The target is an HTH luxR-type domain-containing protein from an unclassified Frigoribacterium.

Target sequence: MTPTQAQILVELSRGQSYDTIGQRLYLAPTTVAYHVAKLQAKFRVPNRAALVAAAFVFGILAGDQWPIEASGLLHATLAEPCDDALDASTS

Starting minibinder sequence: MLSKKDAEELVKKDPKIARILKKLSSSLRNLFFPAFFTVANNFMLNGPKEMGVSSIKDVMTTVIIVVVLGKDPKKDSEVLKELEKDQ

Predicted starting complex, target first:
């Protein structure tokens, strides 16, 4: 998972629209949608709700505050945290 | 916007979800509530089409499935059976 995709996950968890996320990250909304689809495939989840929940499971998000901020793991784990994520759910 | 207390009350009102949560370890319950709180607030802000779920109950079910499958896939067969029961 790229740093950009991690930033998108944080914004998704805050309830932001793709348009707002694009404005904050200097991406077109269609580019944001592309990254969201890649993240859904990477985490093997069917929708945005499951994607946000998966971010908590793999430690990408910490749930001790609102709005949600990336955990201290963002720099260390975001490249590879979903390599074995939910693999058992794909059978 | 939901508070953590509001999220907890919504979970308590669903007896199926409440039973499943009682079967989870405290570490899984501690993961479930922040995830549910966050996804539920997302659902309220974005609506069912954007989120891919049709109700707050579907949010609860989705978050439980993801938490269980992500942390303990082998233990999750009992939880998945409970989720599919209509009790």
């Amino acid at each position: 998972m790229t740093p950009t995709q991690a930033q998108i996950l944080v914004e998704l968890s805050r309830g932001q629209s793709y348009d707002t996320i694009g404005q904050r990250l200097y991406l077109a909304p269609t580019t944001v949608a592309y990254h969201v689809a890649k993240l859904q495939a990477k985490f093997r989840v069917p929708n945005r709700a499951a994607l946000v929940a998966a971010a908590f499971v793999f430690g990408i998000l910490a749930g001790d505050q609102w709005p949600i901020e990336a955990s201290g793991l963002l720099h260390a784990t975001l490249a590879e945290p979903c390599d074995d994520a939910l693999d058992a759910s794909t059978s | 916007m939901l508070s953590k207390k509001d999220a907890e009350e919504l979970v308590k009102k669903d007896p199926k979800i409440a039973r499943i949560l009682k079967k989870l370890s405290s570490s899984l319950r501690n993961l479930f509530f922040p995830a549910f709180f966050t996804v539920a607030n997302n659902f309220m802000l974005n609506g069912p089409k954007e989120m891919g779920v049709s109700s707050i109950k579907d949010v609860m079910t989705t978050v439980i499935i993801v938490v269980v499958l992500g942390k303990d896939p082998k233990k999750d067969s009992e939880v998945l059976k409970e989720l599919e029961k209509d009790q």

All structures and statements about binding here come from computation, not experiment.

In the first step, introducing L45K into the binder kept its predicted affinity about the same. L45, on helix 3, had only grazed the target's R14 and G15, whereas the lysine packed against G15. The binder's N42, however, lost its hydrogen bonds to the target's R48 and L12 backbone, perhaps cancelling that gain. The starting design remained the current lead.

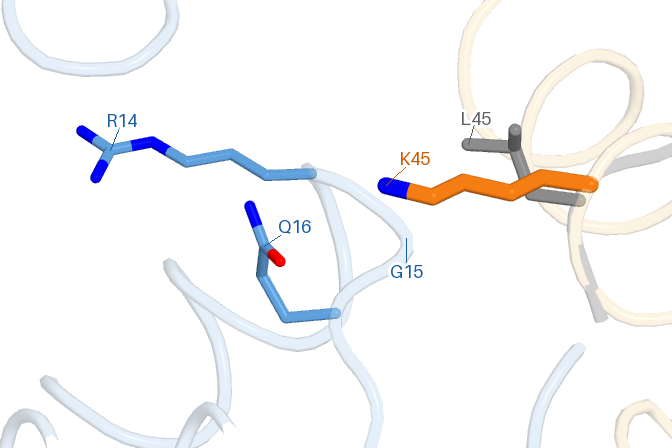
L45K near the target's R14, G15 and Q16, with the old side chain gray, the new one orange and target residues blue. Only one of the repeated predictions is pictured each time, with dashes for its possible hydrogen bonds; some don't hold up in repeat predictions, and the text doesn't count them.

Versus the current lead, the N46D and V66M variant was predicted to be a far weaker binder. N46, on helix 3, had hydrogen-bonded to the target's G15 backbone, and V66, on helix 4, had rested on the target's A50, A53 and A54. The variant had no reliable pose. Aspartate lacks asparagine's side-chain hydrogen-bond donor, and methionine may be too long for the alanine patch, but either could have been responsible.

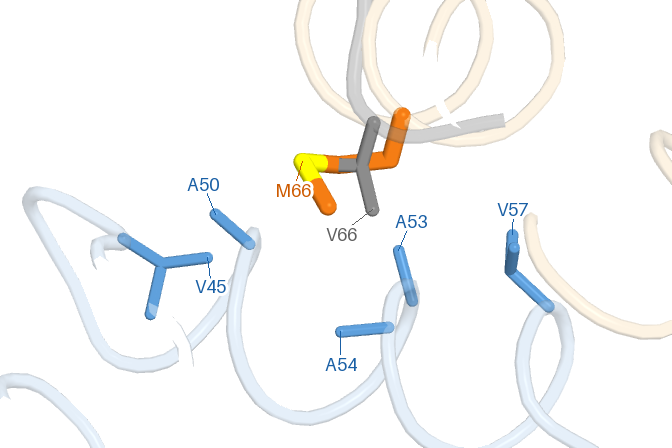
V66M with the target's V45, A50, A53, A54 and V57.

Given K4R and N46M, the next variant was expected to roughly equal the current lead. K4, on helix 1, had brushed the target's D64, and the arginine found no lasting contact. M46 traded the G15 hydrogen bond for packing along the target's G15, Q16, S17 and R48, while the binder's E50 lost its salt bridge to R48. Packing may have compensated for polar contacts, and neither mutation was kept.

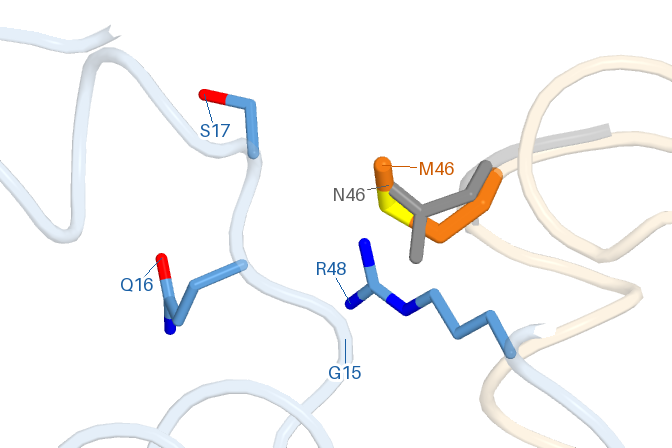
N46M with the target's G15, Q16, S17 and R48.

T38F with V63M made predicted binding weaker. On helix 3, T38 had sat against the target's S13 and F56; the phenylalanine left S13 and reached D64, Q65, W66 and I68. Position 63, on helix 4, touched the target's A53 either way. The binder's P34 came off F56 and its T62 off A49, suggesting that the added bulk disturbed a close fit.

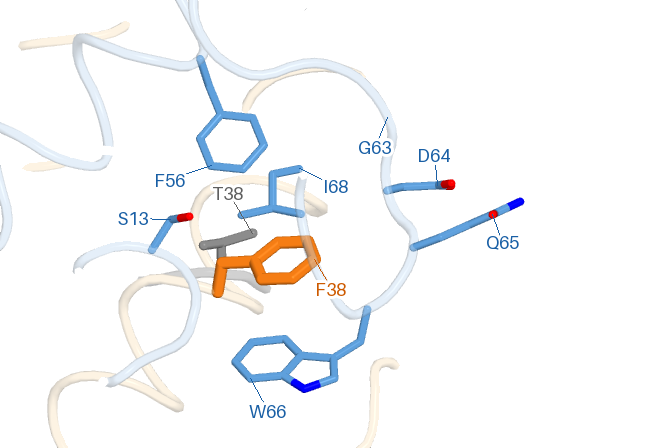
T38F with the target's S13, F56, G63 to W66 and I68.

Introducing L69R raised the predicted affinity, and this variant became the current lead. Neither leucine nor arginine at this helix 4 position touched the target consistently, and the binder's V67 lost its packing on the target's V57. The contacts did not explain the gain.

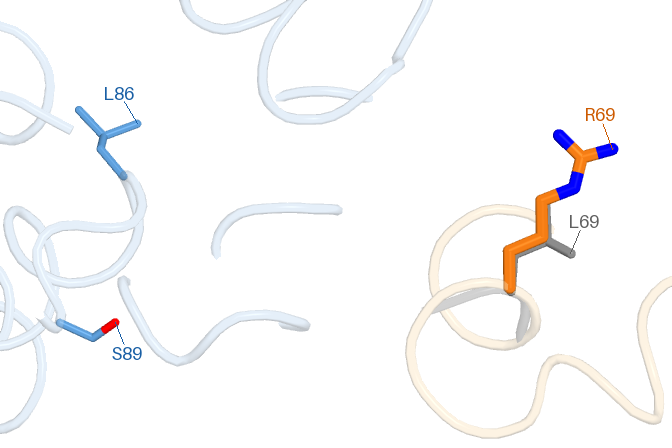
L69R with the target's L86 and S89.

Against the new lead, the L31Y and F37L variant was predicted to bind more weakly. Both positions lay on helix 3. L31 had packed on the target's hydrophobic F56 and V57, but the larger, more polar tyrosine only skimmed F56. F37 had lain against the target's D64, Q65 and W66, and leucine did not hold on to them. Either loss could have accounted for the drop.

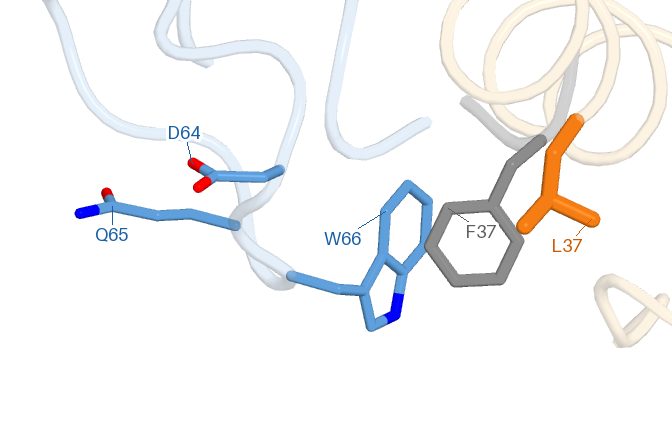
F37L with the target's D64, Q65 and W66.

With G52N, the binder was expected to fall far short of the current lead. G52, in the loop between helices 3 and 4, had hydrogen-bonded through its backbone to the target's N47. Asparagine made no stable contact, and its neighbours let go too: M51 lost its backbone hydrogen bonds to the target's R48 and A49, and V53 came off A49. The loop probably needed glycine's small size or backbone freedom to sit so close.

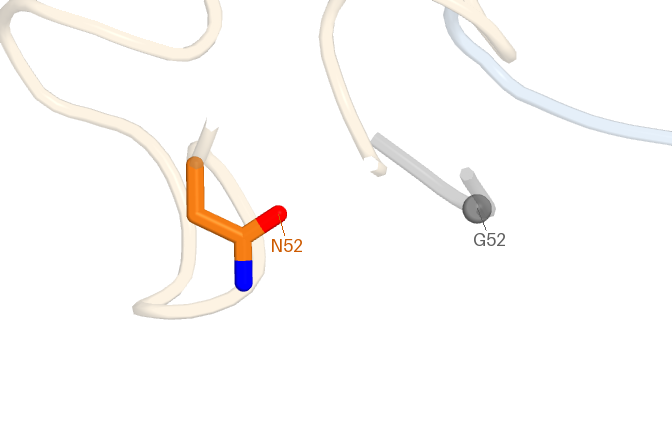
G52N, with the old binder laid onto the new pose and no target residue near enough to draw.

G52S with V53I made modelled binding much weaker. The isoleucine kept valine's packing on the target's A49 and added N47, but the serine hardly reached N47, and the binder's M51 again lost its backbone bonds to R48 and A49. Although V53I was not tested alone, the repeated pattern suggested that even a small side chain at 52 disrupted the loop.

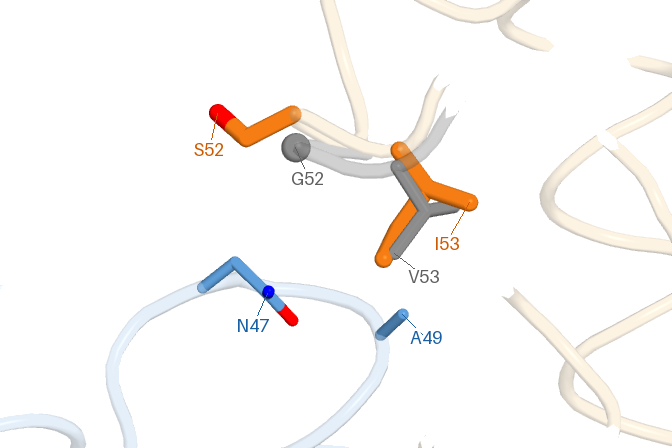
G52S and V53I with the target's N47 and A49, the old binder laid onto the new pose.

Introducing F33M and P34I into helix 3 raised the predicted affinity, and both were carried forward. F33 had made no lasting contact, whereas methionine packed on the target's W66. P34 had touched the target's F56 and D64; isoleucine kept F56 and reached Q65 and W66. The binder's E8 and N30 also closed on W66, with E8 forming a hydrogen bond. Enclosing this large aromatic side chain plausibly drove the gain, and removing a proline may have steadied the helix, though the mutations could not be credited separately.

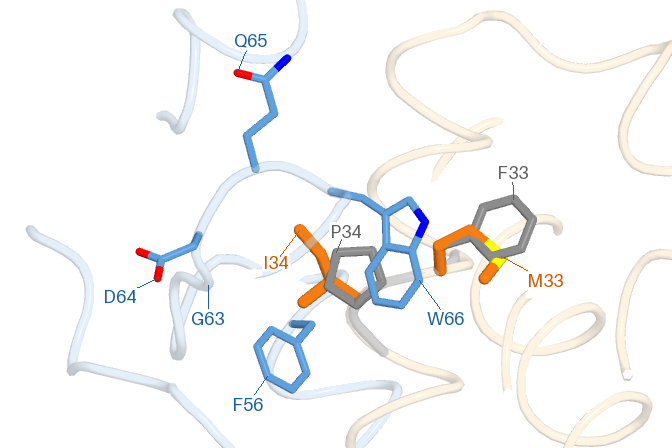
F33M and P34I with the target's F56 and G63 to W66, the old binder laid onto the new pose.

Compared with that lead, the A35P variant was computed to be the weaker binder. A35 had packed on the target's A53, and proline added F56, but the binder's L31, a turn earlier, lost both F56 and V57. Proline cannot donate the backbone hydrogen bond that a helix normally makes there, so it may have distorted helix 3.

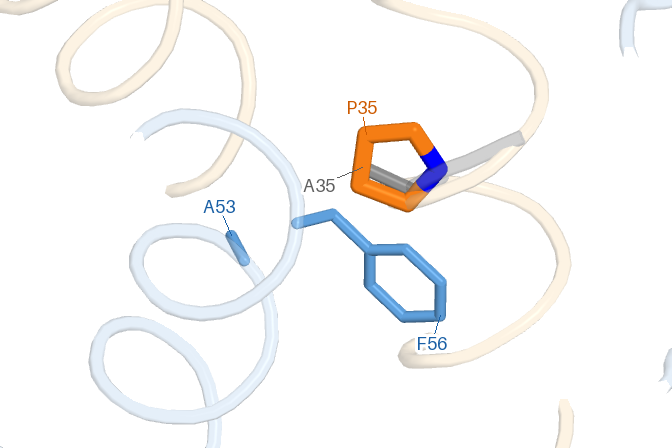
A35P with the target's A53 and F56.

Given K4R and L45K together, the variant was expected to surpass the current lead, and it took its place. K4 had by now been touching the target's W66 and P67 and hydrogen-bonding to the I68 backbone; arginine kept only W66. Position 45 packed on the target's G15 either way, and the binder's E50 gained packing on R48. Both mutations had appeared in neutral steps earlier. Arginine's flat guanidinium group suits a tryptophan ring, so the remodelled W66 site may have mattered, but the contacts gave no clear explanation.

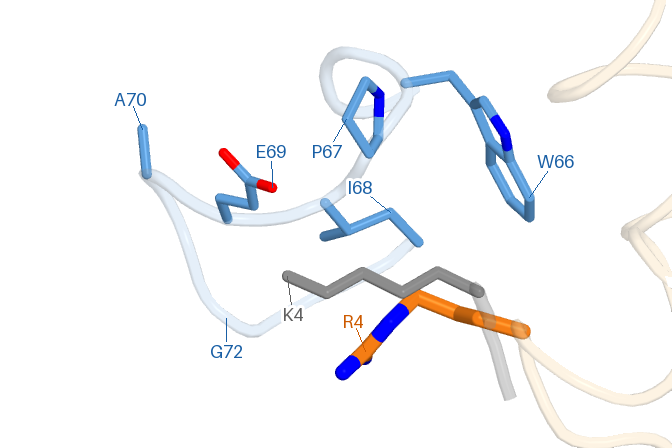
K4R with the target's W66 to A70 and G72.

I56M with K81E made no real difference to predicted binding. These positions, on helices 4 and 5, had no consistent target contact before or after. The binder's R4 picked up a hydrogen bond to the target's I68 backbone without evident benefit, and the current lead stood.

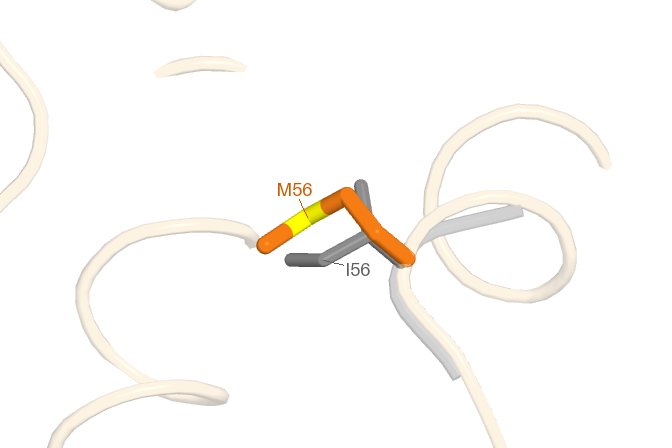
I56M, with no target residue near enough to draw.

Introducing F37M lowered the predicted affinity. F37 had packed on the target's W66, and methionine did not. The pose shifted, and the binder's R4 and E8 lost W66 as well. This single mutation, consistent with the earlier leucine, suggested that the aromatic ring held the tryptophan where other binder residues could reach it.

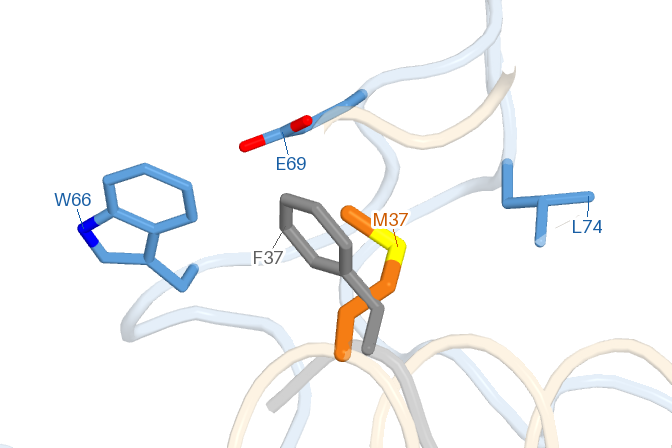
F37M with the target's W66, E69 and L74.

Versus the current lead, the T38V and R69E variant was predicted to bind less well. Valine, similar in shape to threonine but lacking its hydroxyl, kept the target's S13 and F56 and added W66 and I68. The binder's position 69 stayed out of steady contact while its charge reversed. The contacts did not explain the decline, which could have come from losing either the hydroxyl or the previously helpful arginine.

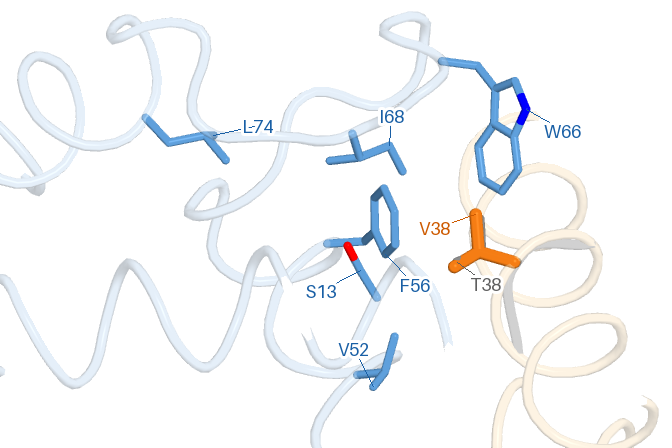
T38V with the target's S13, V52, F56, W66, I68 and L74.

Given E8P and K71E, the variant was expected to fall short of the current lead. E8, on helix 1, had packed on and hydrogen-bonded to the target's W66. K71, on helix 4, had packed on the target's V57 and bonded to its backbone. Neither replacement kept a stable contact. Proline has no polar side chain, and glutamate cannot donate a bond to a backbone carbonyl as lysine can, so both may have contributed.

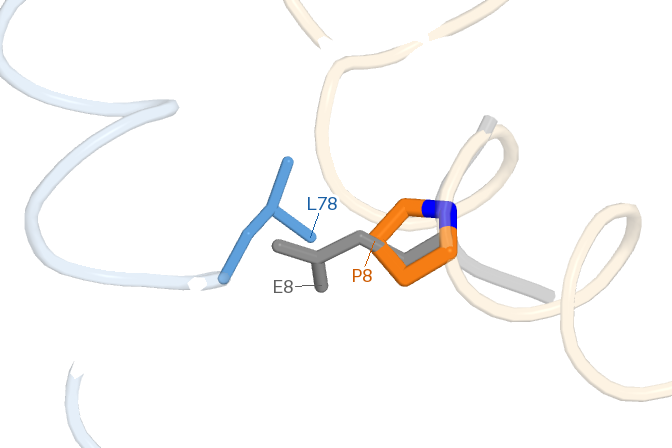
E8P with the target's L78, the old binder laid onto the new pose.

E8Y with M51D made modelled binding weaker. Tyrosine left the target's W66 to pack on L73 and bond to its backbone. In the binder's loop, aspartate kept the backbone bonds to the target's R48 and A49, but exchanged methionine's packing on them for a salt bridge to R48. The pose shifted, and the binder's V39 came off the target's A53. The new polar contacts apparently did not repay what was lost.

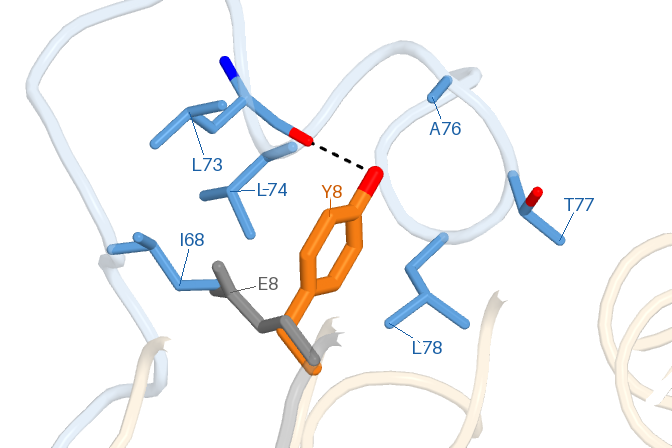
E8Y with the target's I68, L73, L74 and A76 to L78, the old binder laid onto the new pose.

The best design overall carried K4R, F33M, P34I, L45K and L69R. It had a confidently modelled interface and was predicted to bind far better than the start.

Final sequence: MLSRKDAEELVKKDPKIARILKKLSSSLRNLFMIAFFTVANNFMKNGPKEMGVSSIKDVMTTVIIVVVRGKDPKKDSEVLKELEKDQ

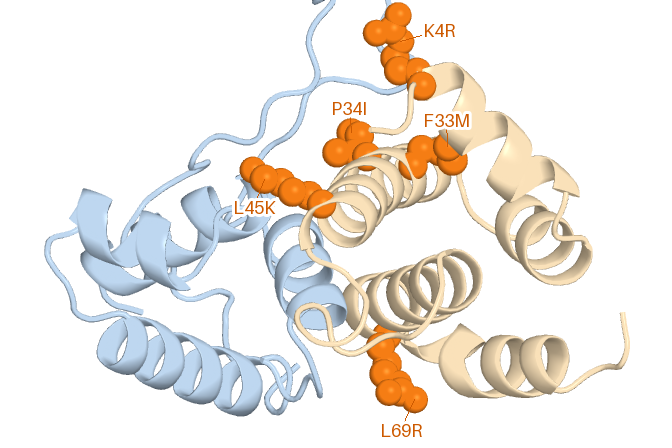
The final complex, with the target pale blue, the binder pale orange and side chains that differ from the start as orange spheres.

The predictions favored a binder that covered the target's helical face from A49 to V57 with modestly sized side chains: L31, I34, A35, T38 and V39 from helix 3, and T62, V63, V66 and V67 from helix 4. At one edge, they favored surrounding the target's W66 with aromatic F37, hydrophobic M33 and I34, and polar R4, E8 and N30. At the other, they favored glycine at 52, with M51 pairing its backbone to the target's R48 and A49. Around these, the binder's N42, N46 and K71 bonded to target backbone and E50 paired with R48, though the N46 and E50 bonds appeared replaceable. Arginine at 69 was predicted to help, for reasons that remained unclear.

The modelled results argued most strongly against a side chain at 52, and also against proline at 35 or losing the ring at 37. With less certainty, because those mutations came in pairs, they disfavored extra bulk at 31, 38, 63 or 66, replacing E8, and acidic residues at 46, 51, 69 or 71.